Minibinder variants against a DUF4258 domain-containing protein

The target is the DUF4258 domain-containing protein from Lactobacillus iners.

Target sequence: MFVKTAHAKIRQSQRNISNIDIEKALRNPIHKESIITDELGRKSQKIIGDFTTVVINPDTMEVITTYPTKKSKRQRYLKWR

Starting binder sequence: MTPEQRAEYERIAREAAVATELGDAYDLGQDLDELVDRVSPETAERMRATLRRLFAARRRAFVFDSFLPQ

Folding the sequences together gives this model.
């Protein structure tokens, strides 16, 4: 469903994030930030999973980047479930 | 702050001032968030304020706000 950009693939590799981690974050996030439109009309949305955060473009269905979910943010959102 | 931490902060700030890609902006925000966990609270606050200003100039302050506690 989602296609990773070249940038996202590089960051995934650098940060030792598996494809399964990304898929889990997209399918069962603990929190989804609001969709944001930048000065060039580009949309992005931060999708926060338990252990992996994934940034997407919801119009193109692309994964823009990915990084580990910060422990404090995981604890905050899981605390409210 | 160690010379390595200072060099990393200076790289983040330099790149944030000119970043055009959303992926780079989000990555720089994350890089800063990881760095600020390793410095004093006063230093961390100054770093966050500086980078927020740089991202606000490019209408990307929202990237940085996602790492701040509510």

All structures and binding outcomes described here are computed predictions, and none is a measurement.

The first mutant of the starting binder is D27R+R59E+F62Q. Should it be adopted, the target is predicted to be held far more weakly. In the start, binder D27 hydrogen-bonds to target H7 and T65 and forms salt bridges with R11 and R15, while binder R59 and F62 rest against target E39 and I36, respectively. The mutant cannot be placed reliably on the target. Both charge reversals would bring like charges together, a plausible cause, though the replacements cannot be judged separately. The start remains the working design.

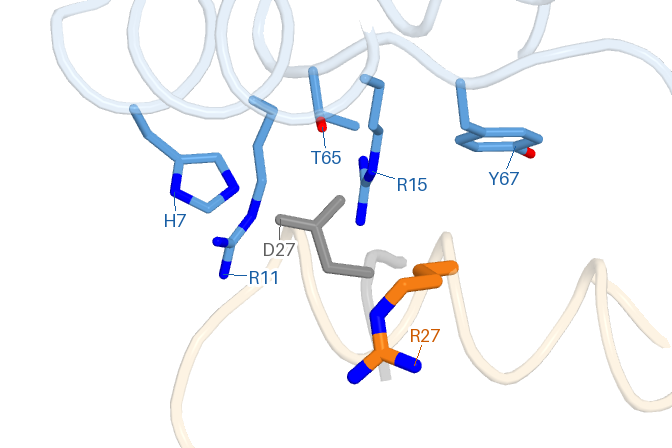
Binder replacement D27R, with the old side chain in gray, the new one in orange, and target H7, R11, R15, T65 and Y67 in blue. Throughout, dashed lines are the polar contacts of just the one model drawn; the text follows the consensus of the predictions, so the two can differ.

F62P on the binder: predicted binding is about level with the working design. Binder F62 lies against target I36, whereas the proline finds no lasting contact. This hydrophobic contact appears dispensable, which points suspicion for the previous result toward the charge reversals. The mutant is not kept.

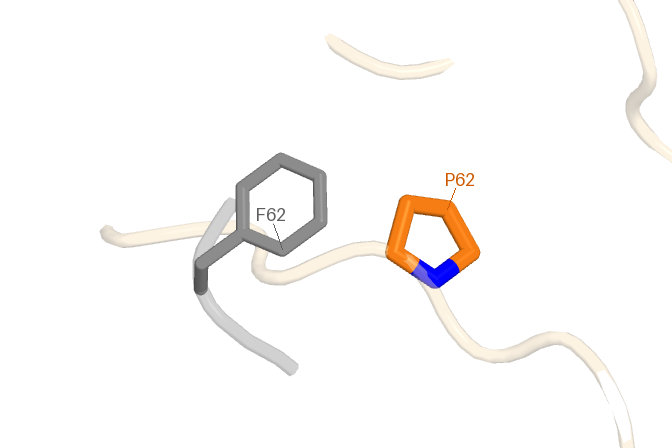
F62P, with the old binder laid onto the new pose and no target residue near enough to draw.

With Q70Y, the binder is expected to bind about as tightly as before. Its C-terminal glutamine only grazes target R76. The tyrosine settles against that arginine, and binder D33 gains a backbone hydrogen bond with target K70. These additions bring no clear benefit, and the working design keeps Q70.

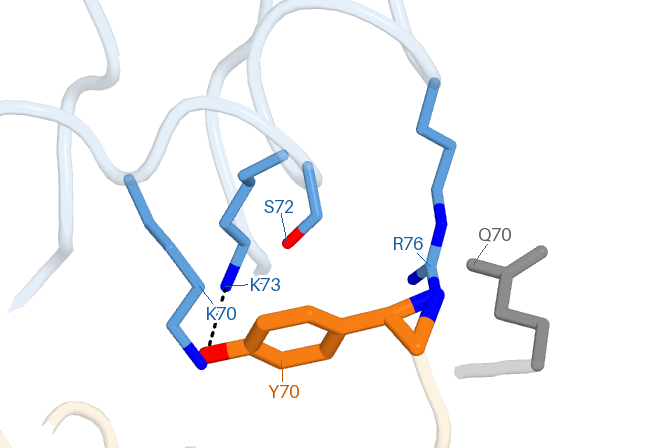
Q70Y near target K70, S72, K73 and R76, with the old binder laid onto the new pose.

Status of Q30N: predicted affinity improves over the working design. Position 30, in the binder's second helix, sits against target Y67 both before and after. Asparagine keeps the amide on a side chain one carbon shorter and may fit more easily beside the ring, but the contacts themselves do not explain the gain. Q30N enters the working design.

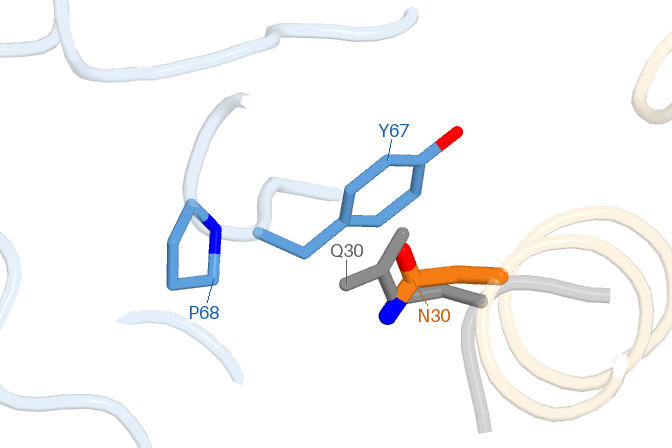
Q30N beside target Y67 and P68.

Should Y26L be adopted, the target is expected to be held more weakly. Binder Y26 reaches from the second helix across the target's strands, covering S44, K46 and V55 and hydrogen-bonding to S44. Leucine keeps target V55 and picks up I64, but loses S44 and K46. A new backbone hydrogen bond between binder G23 and target H7 and a salt bridge between binder D24 and target R11 do not appear to compensate. A broad ring probably suits this surface better, and Y26 stays.

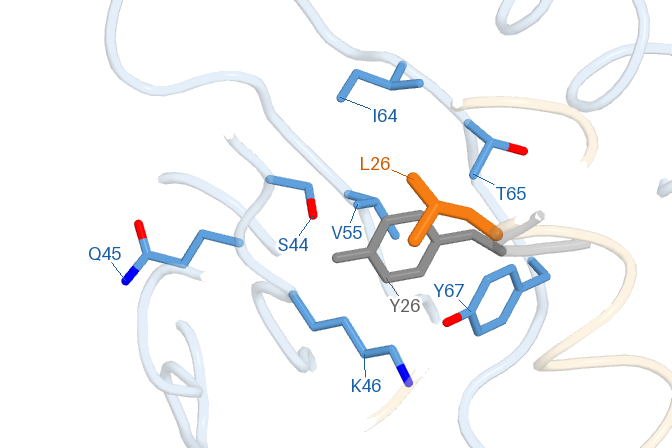
Y26L among target S44, K46, V55, I64 and their neighbours.

N30F+D37E+Q70I on the binder: computed binding is essentially flat against the working design. Binder F30 retains the contact with target Y67 and extends to P68. Binder E37 preserves the salt bridge to target K70 and also lies along that lysine, while binder I70 only brushes target R76. The existing interactions largely survive, although opposing effects could be cancelling. None of these replacements is carried forward.

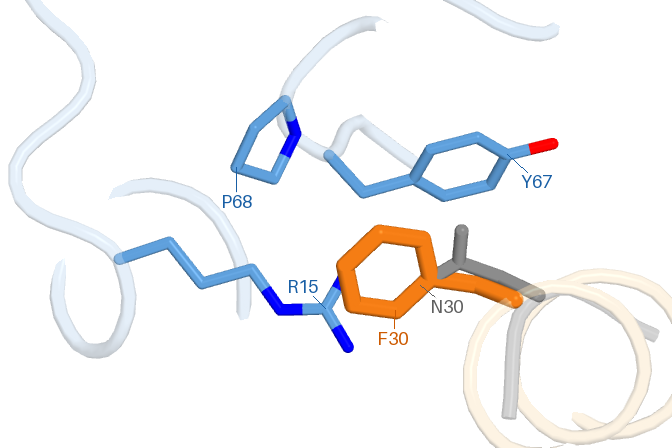
N30F from the combined mutant, with target R15, Y67 and P68.

With R60F, the binder is expected to bind more tightly. Binder R60 forms a salt bridge with target E39 in the start, but hardly reaches it in the working design. The phenylalanine makes only a glancing contact with target R42. Elsewhere, binder R59 gains a salt bridge to target E39, and binder D27 closes against target T65. The benefit may come from these adjustments and from removing a positive charge near target R42, more than from the ring itself. R60F joins Q30N in the working design.

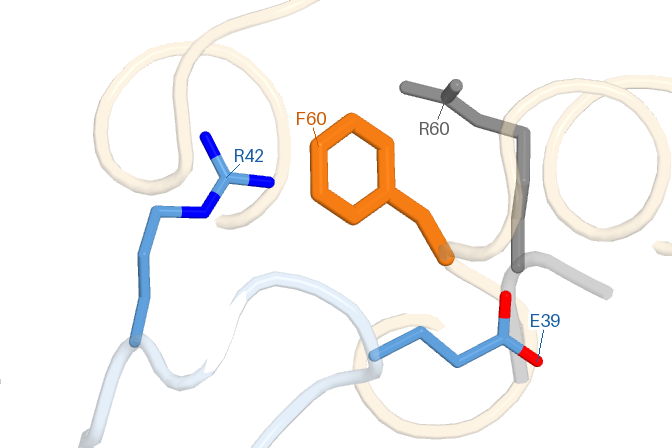
R60F near target E39 and R42.

Status of D27W: predicted affinity falls far below that of the working design. Tryptophan leans on target R11, Q14 and R15, but gives up the aspartate's salt bridges to the arginines and its hydrogen bonds to target H7 and T65. Binder T20 and L22 also lose their hold on target R42. Together with the mutant containing D27R, this suggests that the site needs a compact, negatively charged hydrogen-bond acceptor, for which bulk is no substitute. D27 stays.

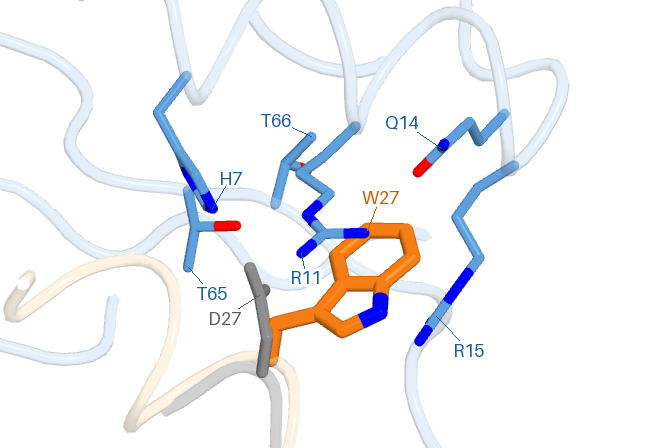
D27W with target H7, R11, Q14, R15, T65 and T66.

Should G23Q+E34L+F62P be adopted, the target is predicted to be held more tightly. Binder G23, lacking a side chain, scarcely meets target H7, I64 and T65, whereas glutamine fits against H7 and I64. Binder L34 gives up the glutamate's faint contact with target P68. Binder P62 touches target I36, where F62 reaches both I36 and D38. Filling the space at position 23 is the likeliest explanation, since F62P alone is neutral on the starting binder, but this mutant does not isolate it. All three replacements enter the working design.

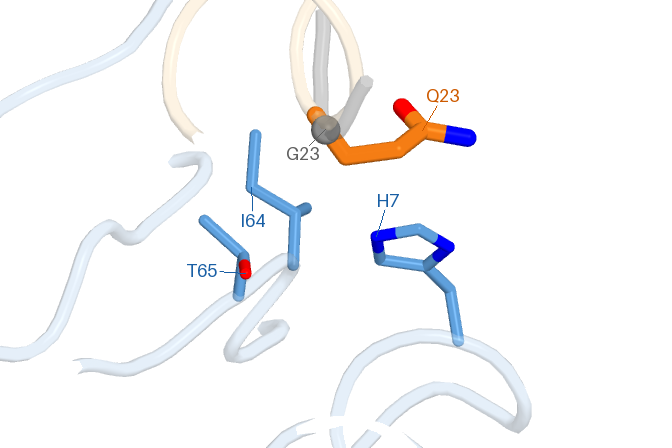
G23Q beside target H7, I64 and T65.

F60Y on the binder: predicted binding is down relative to the working design. Binder F60 only skims target R42, while the tyrosine presses against it and adds a hydrogen bond. The contacts do not account for the loss, a reminder that an extra hydrogen bond need not make a better design. F60 is retained.

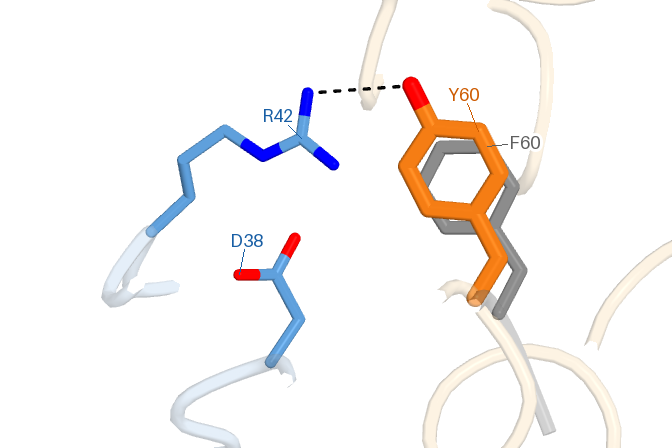
F60Y near target D38 and R42.

With Y9F+Q23G+Y26F, the binder is expected to bind less tightly. Position 9, in its first helix, has no persistent target contact with either side chain. Returning to G23 leaves only marginal contact with target H7, I64 and T65. Binder F26 still covers target S44, K46 and V55 but lacks the hydroxyl that bonds to S44. The backbone hydrogen bond between binder T20 and target R42 also disappears. Any of these losses could contribute, and the mutant is set aside.

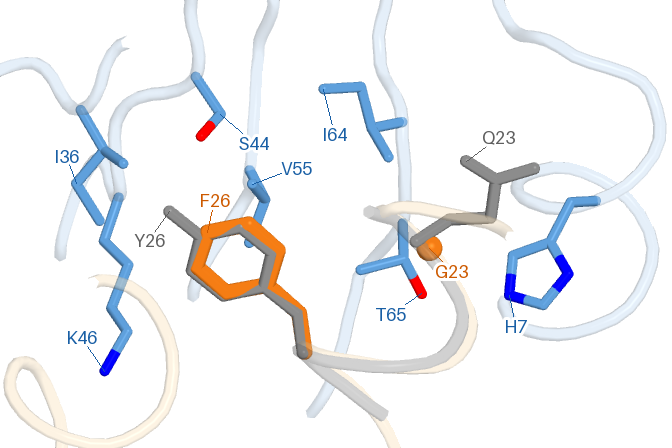
Y26F+Q23G with target H7, S44, K46, V55, I64 and nearby residues.

Status of Y26F alone: computed affinity is roughly that of the working design. The ring stays on target S44, K46 and V55, and only the hydrogen bond to S44 goes. Read alongside Y26L, this suggests that the aromatic surface matters more than the hydroxyl. It also makes Q23G the likeliest cause of the preceding loss, although Y9F or a combined effect is not excluded. The working design keeps Y26.

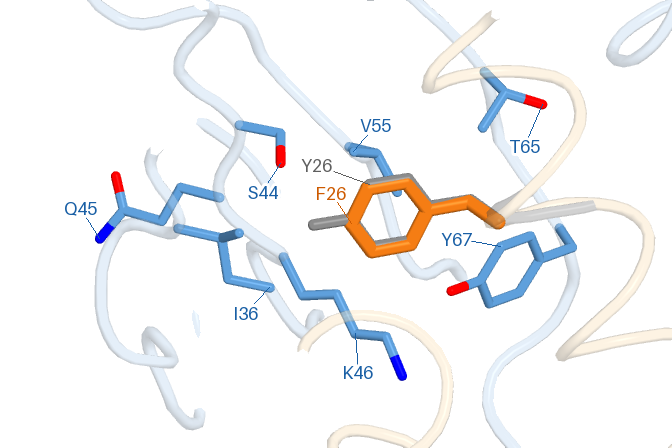
Y26F among target S44, K46, V55 and their neighbours.

Should D37W be adopted, the target is expected to be held much more weakly. Binder D37, in the second helix, forms a salt bridge with K70 in a target loop. Tryptophan lies against the lysine but cannot pair with its charge. The mutant containing D37E keeps that bridge and holds level, so negative charge seems to be the useful property here. D37 stays.

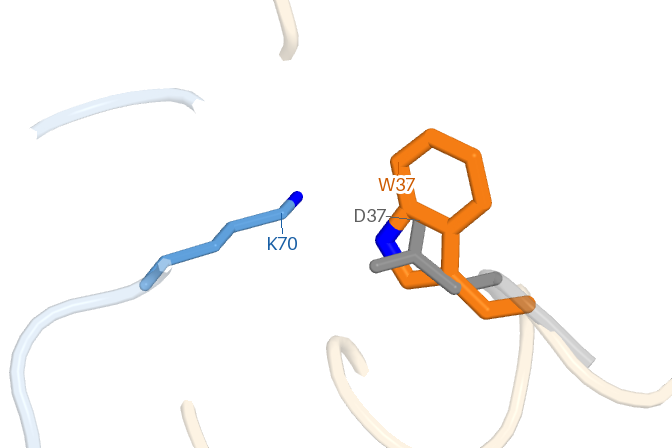
D37W beside target K70.

S66D on the binder: modelled binding is sharply down from the working design. Binder S66, in the C-terminal helix, hydrogen-bonds to target K46 through both backbone and side chain. Aspartate instead forms a salt bridge with target K73, and neighbouring binder F67 comes away from target K46 and Y67. An acid near a lysine looks attractive, but here it appears to draw the segment toward a different partner. The replacement is not kept.

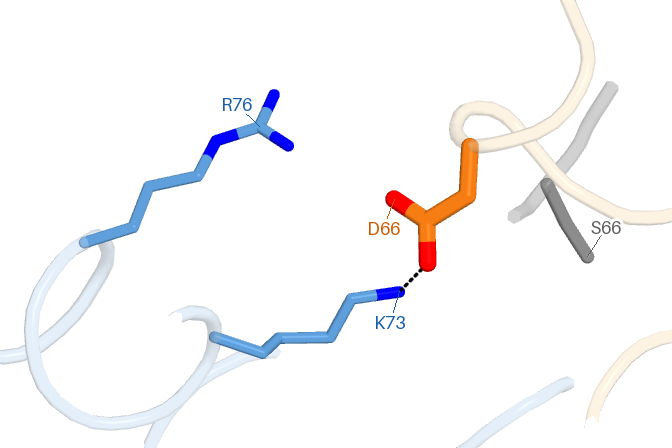
S66D with target K73 and R76, the old binder laid onto the new pose.

With S66H, the binder is expected to bind far less tightly. Histidine trades the serine's hydrogen bonds to target K46 for contact with target S34 and I36. Binder V63 takes over from P62 against target I36. Binder F67 gains a backbone hydrogen bond with target K46, yet again stops resting against K46 and Y67. Both replacements at position 66 thus suggest that the small serine helps seat the adjacent ring. S66 stays.

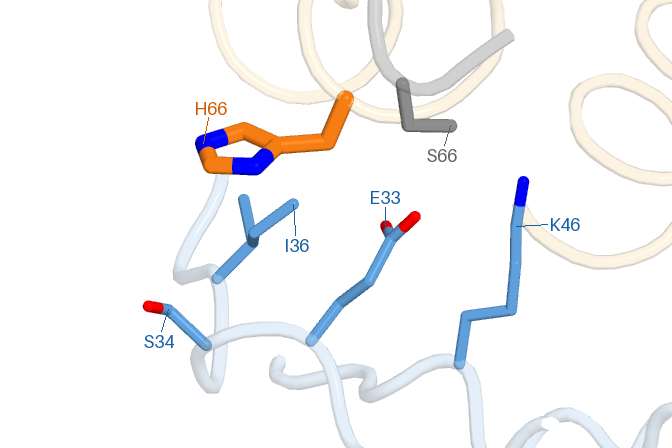
S66H near target E33, S34, I36 and K46.

Status of N30F alone: predicted affinity is greatly diminished versus the working design. Binder N30 touches target Y67, while the phenylalanine spreads over target R15, Y67 and P68, and the binder adopts a different pose. The same replacement is tolerated with D37E+Q70I on an earlier working design, so a large ring is not always excluded. Its cost apparently depends on the surrounding sequence, and here it may be accommodated only by shifting the binder. N30 is retained.

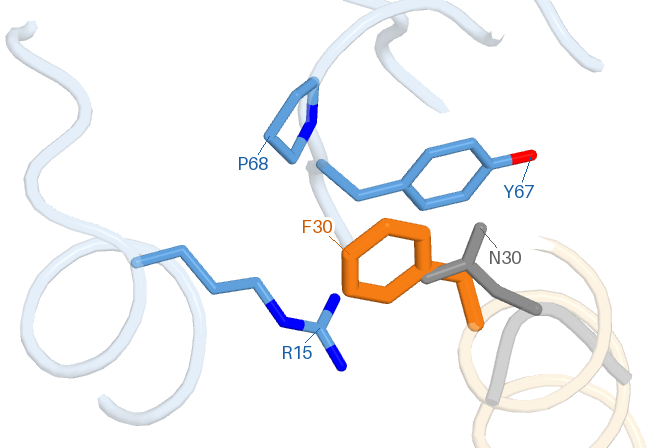
N30F as a single replacement, with target R15, Y67 and P68.

Should L22M be adopted, the target is predicted to be held about equally tightly. Binder L22, at the beginning of the second helix, rests on target R42, while methionine lies against target I36 and D38. One contact patch seems to be exchanged for another of similar value, and the working design keeps L22.

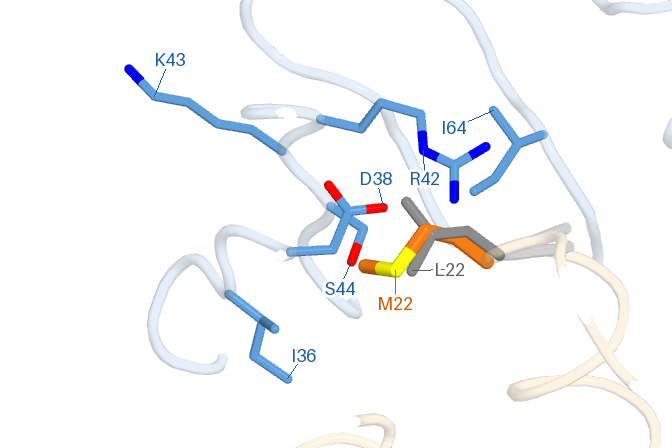
L22M among target I36, D38, R42 and their neighbours.

The best design overall carries G23Q+Q30N+E34L+R60F+F62P. It is predicted to bind far better than the start, and its interface is modelled with confidence.

Final binder sequence: MTPEQRAEYERIAREAAVATELQDAYDLGNDLDLLVDRVSPETAERMRATLRRLFAARRFAPVFDSFLPQ

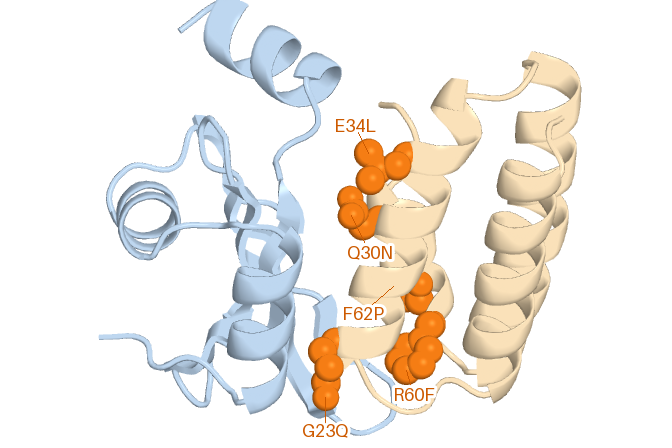
The whole final complex, with the target in pale blue, the binder in pale orange and the side chains that differ from the start as orange spheres.

The predictions favor a binder whose second helix offers acids to the target's basic residues and an aromatic ring to its strands. Position 27 does best as aspartate, which engages target H7, R11, R15 and T65. Position 37 calls for a negative charge facing target K70, a partner it shares with binder D33. At position 26, either tyrosine or phenylalanine covers target S44, K46 and V55, while leucine falls short. Asparagine is preferred at position 30 against target Y67. Glutamine at position 23 appears useful against target H7 and I64, though that evidence comes from combined mutants.

Toward the binder's C-terminus, the predictions favor a small serine at position 66, bonded to target K46, with binder F67 seated against target K46 and Y67. Phenylalanine does better than arginine or tyrosine at position 60, next to the salt bridge from binder R59 to target E39. Binder positions 22, 62 and 70 tolerate the single replacements tried. The changes to avoid are trading the acids at 27 or 37 for bulk, enlarging residue 66, adding a large ring at 30 on its own and, probably, setting like charges face to face. New contacts are a poor guide by themselves, especially when they displace the interactions that appear to position the binder.